Client: The target is a DUF503 domain-containing protein from a Bacillota bacterium: MVIGVLEIQLYLHGVRSLKGKRSLLQPLLHKLRRKFNVSVLETGARDLWQRSEVAVVCAAATPALAHRELEAVLAFTQREPGLEISDYTLEII

The starting nanobody, numbered sequentially along its chain, is: QVQLVESGGGLVQVGGSLRLSCVVSGSIPHFGPVGWYRQAPGKRREMVADITSYGNTDYAGSVKGRFTISRDNAKKTSYLQMNNVKPEDTGVYYCRLLSGGGYWGQGTQVTVSS

This is the structural model for those sequences.
Amino acid sequence: MVIGVLEIQLYLHGVRSLKGKRSLLQPLLHKLRRKFNVSVLETGARDLWQRSEVAVVCAAATPALAHRELEAVLAFTQREPGLEISDYTLEII
Amino acid sequence: QVQLVESGGGLVQVGGSLRLSCVVSGSIPHFGPVGWYRQAPGKRREMVADITSYGNTDYAGSVKGRFTISRDNAKKTSYLQMNNVKPEDTGVYYCRLLSGGGYWGQGTQVTVSS
Repeated sequence: MVIGVLEIQLYLHGVRSLKGKRSLLQPLLHKLRRKFNVSVLETGARDLWQRSEVAVVCAAATPALAHRELEAVLAFTQREPGLEISDYTLEII
Repeated sequence: QVQLVESGGGLVQVGGSLRLSCVVSGSIPHFGPVGWYRQAPGKRREMVADITSYGNTDYAGSVKGRFTISRDNAKKTSYLQMNNVKPEDTGVYYCRLLSGGGYWGQGTQVTVSS
């Protein structure tokens, strides 16, 4: 059993308030929890309205399975309108 | 330094076909997910198709059944096969690579004429 950890840095286009940020970010987090077998939370930049740091964690039987799941999360996140992935790290423990 | 170069764009008649290529050069830790996007004049850039390094694909509804995304990991290249093209497929096509960071190509113009 391995643990996969994906940390994503997001830029939020056109967001002008923390309330506006939550309206864009919360639907994404909800979709990720529903579609994938992962734990998801915002881990940083909570006070910045155009940026977010999001962590996604999965347990998997093998490193390849964890990597595949987290890459699918990454692609799904990139499809969300109004969000742009600026950086990420993917680690298997 | 990472570069993405799209090619294969041009003029194509309605109902015709084109194949776009996106070649990645430079040092990357992993040839990760690739997406194809397009932007028509006056419109937002929209996702067309994407593919993970494991071959999992997704398509916009407007192109499903007509376009096929593929990749050659040895060549660090992605392809977008565009069949039965329509006037609404006109636009600049961009590839995007996720590999630690997000990278964009400069785009290739596709123009569908009747």

Consultant: All structures and binding outcomes here are computed rather than measured.

Client: Is D58N predicted to be deleterious to binding of the target?

Consultant: Yes, it is predicted to be severely deleterious. The binder's D58, in CDR2, rests against target R79 and forms a salt bridge with it. With asparagine, no reliable bound arrangement emerges. The two side chains are nearly the same shape, so the missing negative charge is the likely cause.

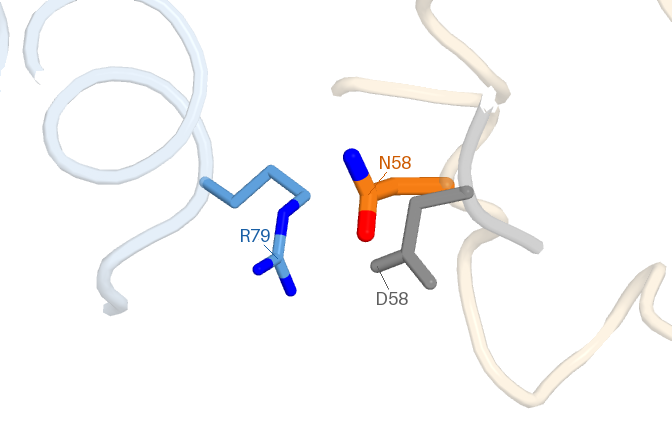
D58N beside target R79, with the old side chain gray, the new one orange and target residues blue. Throughout, dashed lines are the polar contacts of just the one model drawn; a bond that most other predictions lack is treated as absent in the text.

Client: Is S99V expected to make this nanobody a better binder?

Consultant: No, a much worse one, by prediction. The binder's S99, in CDR3, hydrogen-bonds through its backbone to target Y88, and the valine mutant has no dependable pose. Valine branches close to the main chain, which may disturb the loop shape that bond needs.

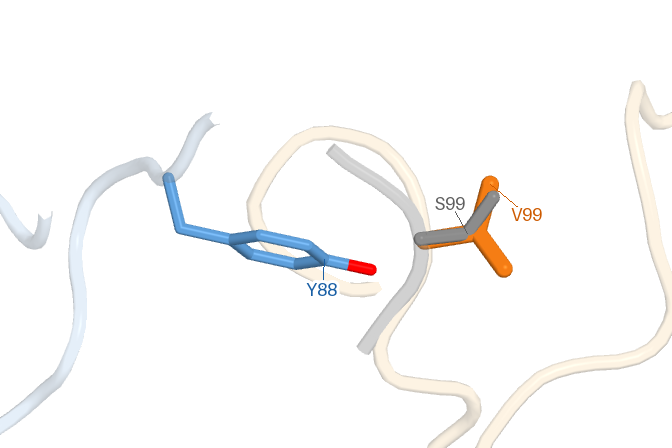
S99V with target Y88.

Client: Verdict on Y54R+L98F+G100Y+G102S?

Consultant: Highly detrimental in the predictions. In the parent sequence, Y54 lies against target H67, R68 and E71, while L98 nestles among target L74, Q78, I85 and Y88. The binder's G100 pairs its backbone with target Y88, and its G102 only grazes the target. The mutant cannot be placed reliably, and no single edit can be blamed.

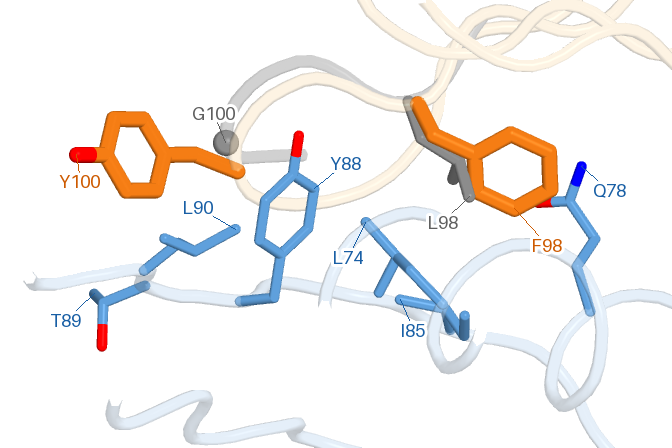
L98F and G100Y laid onto the parent sequence's pose, near target L74, Q78, I85 and Y88.

Client: True or false: Y54P+D58F+L98F+G100K is predicted to make the nanobody a weaker binder.

Consultant: True, it is predicted to become far weaker, with no convincing pose. The edits remove the tyrosine that hydrogen-bonds to target H67 and the acid facing target R79, and enlarge two CDR3 residues beside target Y88. Any of these could contribute.

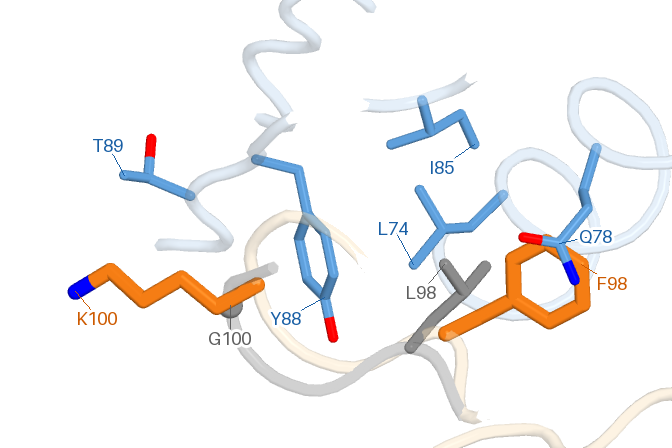
L98F and G100K laid onto the parent sequence's pose, near target L74, Q78, I85 and Y88.

Client: Any computed binding penalty from D58F alone?

Consultant: Yes, a large predicted penalty. The salt bridge to target R79 is no longer possible, and the complex becomes uncertain. An aromatic ring can stack on arginine, but here it appears no more able than asparagine to replace the acid.

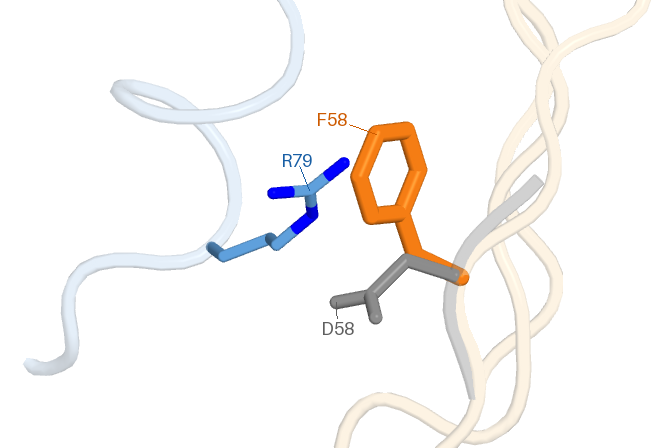
D58F laid onto the parent sequence's pose, beside target R79.

Client: Is the Y54W mutant predicted to bind weaker than the parent sequence, or stronger?

Consultant: Weaker, as modelled. Tryptophan still lies against target R68 and E71, but loses tyrosine's packing and hydrogen bond with target H67. The binder's H30 also leaves that histidine, although its Y37 gains a hydrogen bond to the backbone of target Q78. The bigger ring seems a poorer match for this helix.

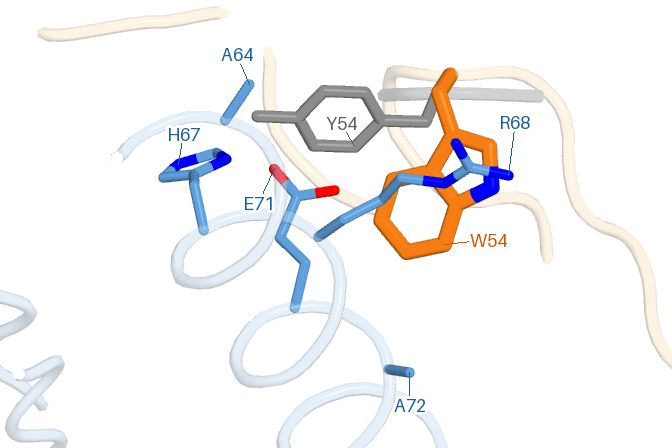
Y54W with target H67, R68 and E71.

Client: Is N56E expected to be deleterious to binding?

Consultant: No, it is predicted to be advantageous. The binder's N56, in CDR2, has no lasting contact with the target. Glutamate reaches target R68, packing against it and forming a salt bridge. Its extra length and negative charge plausibly put an idle position to work. This mutant becomes the parent sequence.

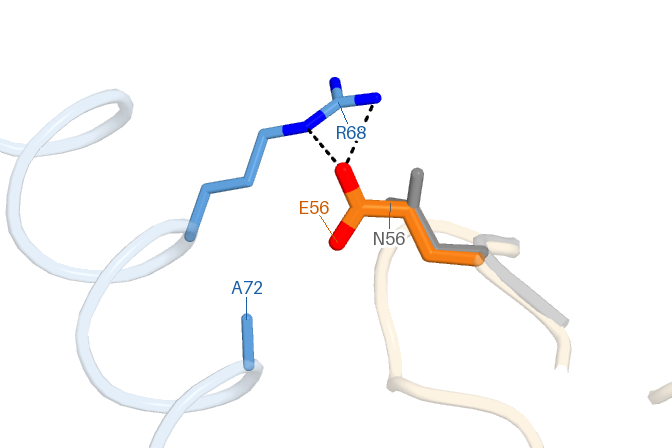
N56E with target R68 and A72.

Client: Does P33E improve the binder?

Consultant: No, it is expected to be much worse. The binder's P33, in CDR1, sits against target E71, and the mutant has no trustworthy pose. Putting one acid beside another probably causes repulsion.

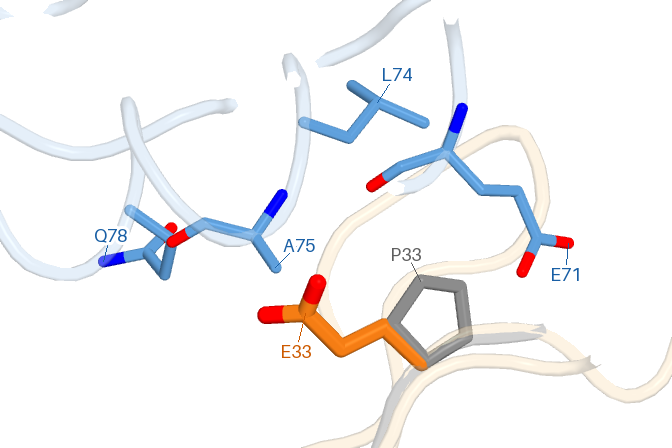
P33E laid onto the parent sequence's pose, near target E71, L74, A75 and Q78.

Client: Verdict on S99T?

Consultant: Strongly detrimental, as modelled. Threonine only brushes target Y88, losing serine's backbone hydrogen bond. The binder's H30 lets go of target H67 and E71, and its R96 stops packing against target Q78, although its Y37 gains a bond there. Threonine keeps the hydroxyl but branches like valine, so branching looks like the shared problem.

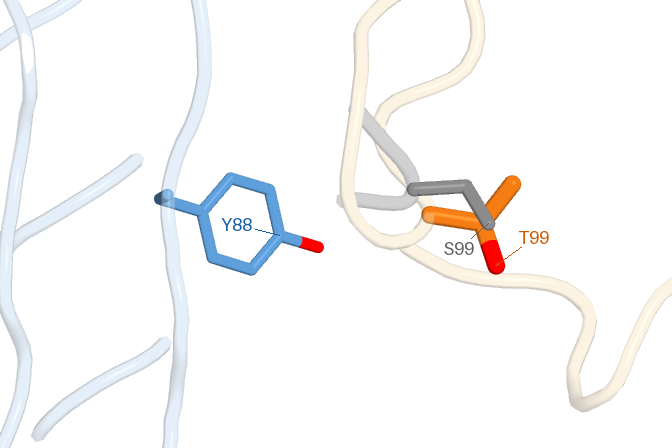
S99T with target Y88.

Client: True or false: S53R+E56D+R96Y+G100Y weakens predicted binding.

Consultant: True, and greatly so in the prediction, which finds no reliable pose. In the parent sequence, S53 hydrogen-bonds to target E71, E56 pairs with target R68, and G100 bonds to target Y88. The binder's R96 forms a salt bridge with target E84 and hydrogen bonds with target Q78 and I85. With all four changed, their effects cannot be separated.

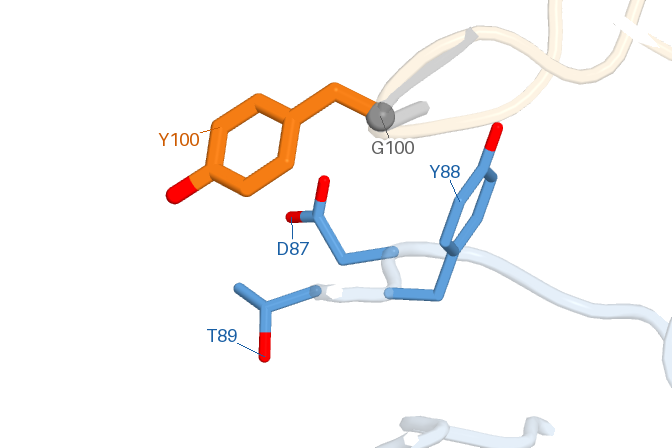
G100Y laid onto the parent sequence's pose, near target D87, Y88 and T89.

Client: Any penalty from S53R by itself?

Consultant: Yes, a heavy predicted one. Arginine keeps the backbone hydrogen bond to target E71 and replaces serine's other bond with packing and a salt bridge. Meanwhile the binder's H30 loses target H67 and E71. The contacts don't fully explain so large a drop, but a long side chain may crowd this spot despite its complementary charge.

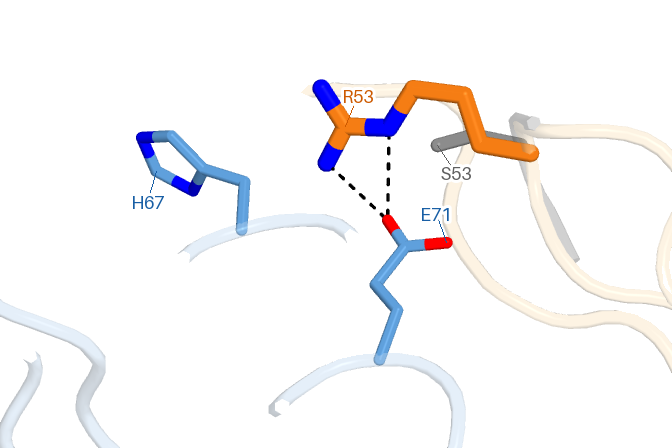
S53R with target H67 and E71.

Client: Would the D58E mutant be expected to bind weaker or stronger?

Consultant: Stronger, by prediction. Glutamate still packs against target R79, though the salt bridge is no longer seen, and the binder's framework residue W104 gains a hydrogen bond to target E84. Given the asparagine and phenylalanine results, I infer that negative charge near R79 matters even without a close pairing. D58E joins N56E in the parent sequence.

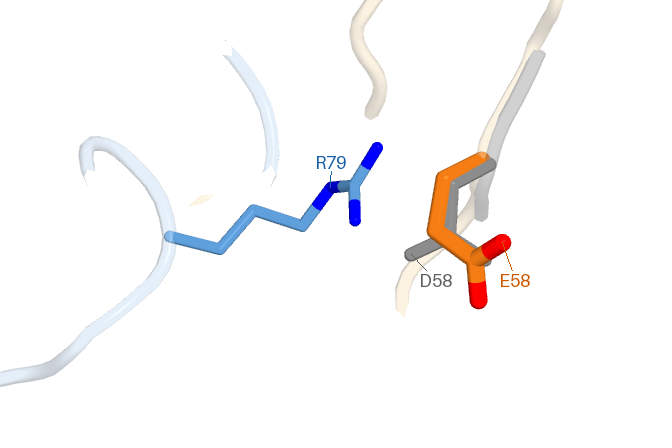
D58E with target R79.

Client: Is P33N+G35T+Y54R+L98M deleterious?

Consultant: Yes, severely, according to the prediction. The binder's G35 has no regular target contact, but its P33 meets target E71, its Y54 covers target H67, R68 and E71, and its L98 meets target Q78, I85 and Y88. The mutant cannot be positioned with confidence, so the responsible edit is unknown.

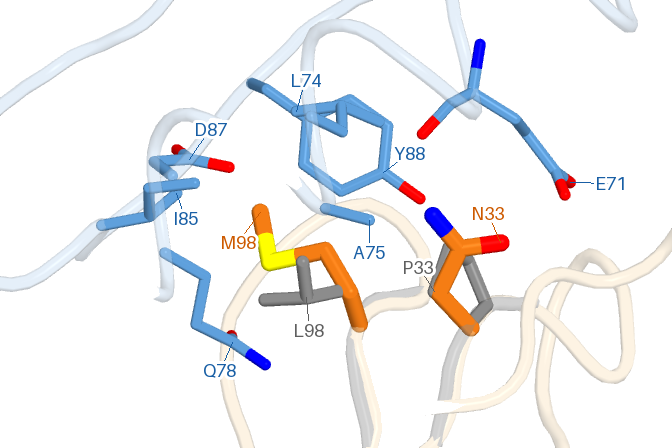
L98M and P33N laid onto the parent sequence's pose, near target E71, Q78, I85 and Y88.

Client: Is P33V+Y54H+R96H+G101K expected to make a better binder?

Consultant: Yes, it is predicted to. The binder's V33 keeps proline's contact with target E71 and adds target A75, a natural partner for a small hydrophobic group. Its H54 retains the hydrogen bond to target H67 and the packing on R68, but no longer packs against H67 or E71. Its H96 still rests on target Q78, giving up arginine's hydrogen bonds and the salt bridge to target E84. Its K101 lies against target D87, which glycine hardly reached; the opposite charges may help, though no salt bridge appears.

Elsewhere, the binder's H30 trades target H67 and E71 for a hydrogen bond to Y88, and its L98 regains target L74. No edit can take sole credit, and all four enter the parent sequence.

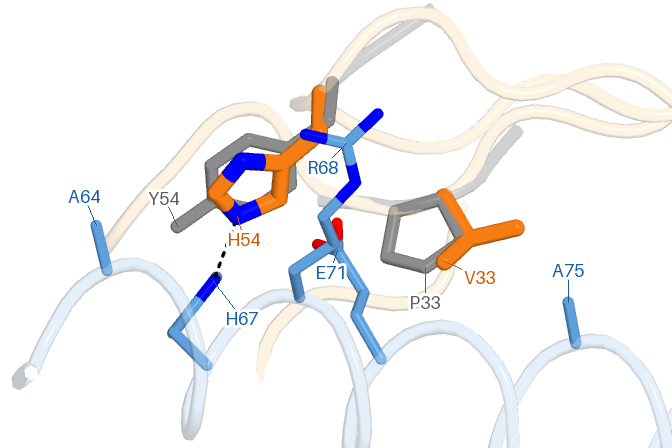
Y54H and P33V with target H67, R68, E71 and A75.

Client: Verdict on L98R?

Consultant: Very detrimental, by prediction. Like leucine, arginine touches target L74, I85 and Y88, and it adds hydrogen bonds to target Q78 and the I85 backbone. However, binder positions 98 and 99 lose their backbone bonds to target Y88, and G100 loses its backbone pairing with it. A long, charged residue in this largely hydrophobic patch seems to pull CDR3 out of alignment.

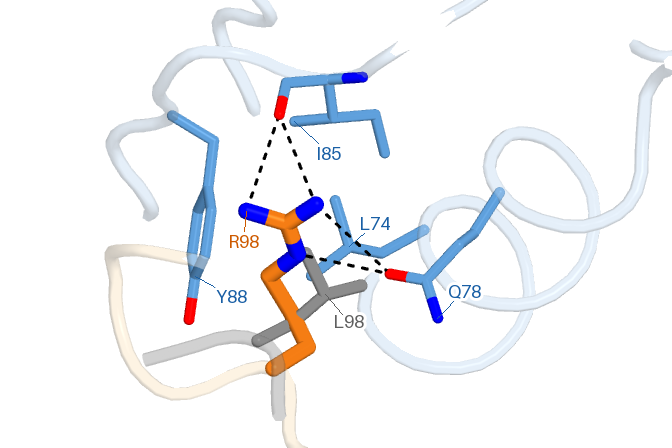
L98R with target L74, Q78, I85 and Y88.

Client: True or false: L98Y is predicted to make it a weaker binder.

Consultant: True, it is expected to be far weaker. Leucine's fit among target L74, Q78, I85 and Y88 gives way to an uncertain pose. Tyrosine is probably too bulky and rigid here. Taken with arginine, it suggests that the site favors a compact aliphatic side chain.

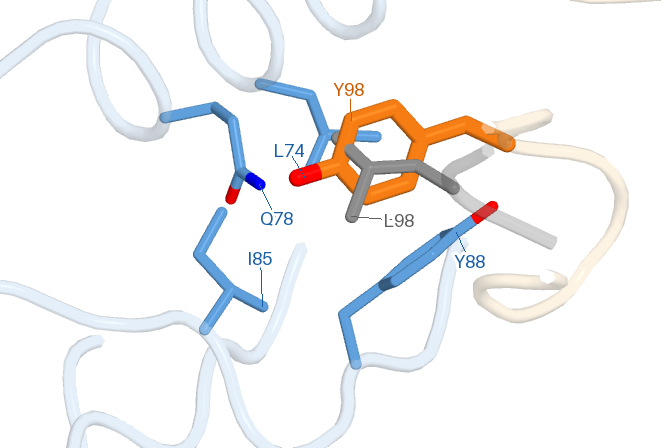
L98Y with target L74, Q78, I85 and Y88.

Client: Any modelled binding penalty from S53Q?

Consultant: Yes, a penalty is predicted. Glutamine preserves the hydrogen bonds to target E71, adds one to target H67 and packs against both. The binder's neighboring H54 gains packing on H67, but its hydrogen bond switches from H67 to E71. The added contacts don't explain the decline; as with arginine, a longer residue may unsettle its neighbors.

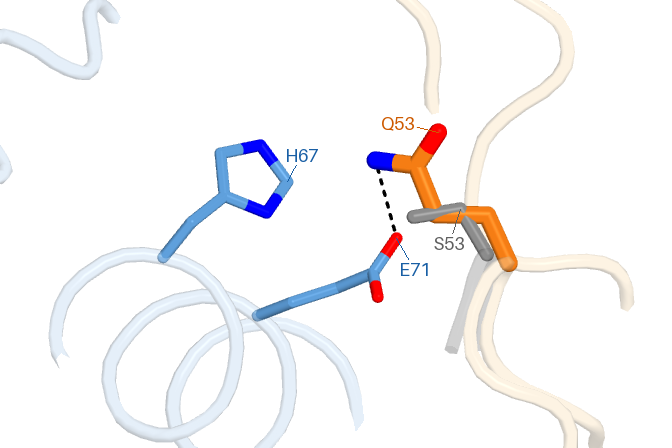
S53Q with target H67 and E71.

Client: Is the S53L+L98Y+S99R+G100D mutant predicted to bind weaker or stronger?

Consultant: Much weaker, as computed, and it has no credible pose. It removes the serine that bonds to target E71 and replaces all three CDR3 residues whose backbones hold target Y88. L98Y is already damaging alone, so the other edits cannot be judged individually.

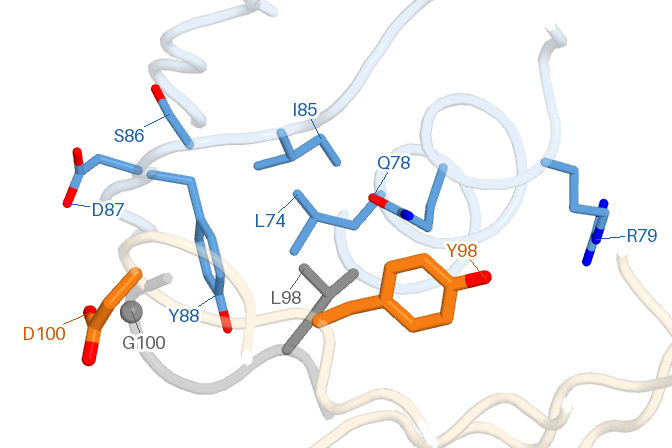
L98Y and G100D laid onto the parent sequence's pose, near target L74, Q78, I85 and Y88.

Client: Which design is best overall?

Consultant: The one carrying P33V+Y54H+N56E+D58E+R96H+G101K. It is predicted to bind far better than the starting nanobody, with a confidently modelled interface.

Its sequence is: QVQLVESGGGLVQVGGSLRLSCVVSGSIPHFGVVGWYRQAPGKRREMVADITSHGETEYAGSVKGRFTISRDNAKKTSYLQMNNVKPEDTGVYYCHLLSGKGYWGQGTQVTVSS

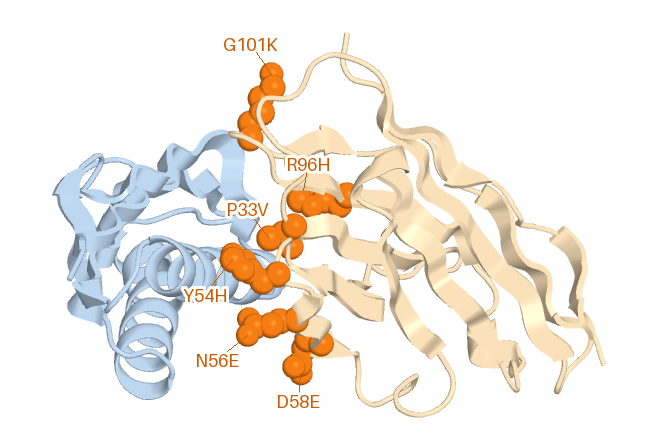
The final complex, with the target pale blue, the binder pale orange and side chains that differ from the start as orange spheres.

Client: What does this target want from a binder?

Consultant: Along the target's helix, the predictions favor acids facing the arginines: binder E56 at R68, and binder D50 and E58 at R79, where M47 also packs. Target E71 is best met by a small serine at binder position 53 and a compact nonpolar residue at 33. At binder position 54, tyrosine and histidine both keep the hydrogen bond to target H67.

At the target's strand, they favor binder L98 among L74, Q78, I85 and Y88, followed by S99 and G100, with all three backbones bonding to Y88. Binder H96 at target Q78 and K101 at target D87 are supported only as part of a combination, and G100 is never changed alone.

They disfavor losing the charge at binder position 58, an acid at 33, long side chains at 53, tryptophan at 54, arginine or tyrosine at 98, and valine or threonine at 99. Extra contacts tend not to pay when they displace the hydrogen bonds already holding the loops.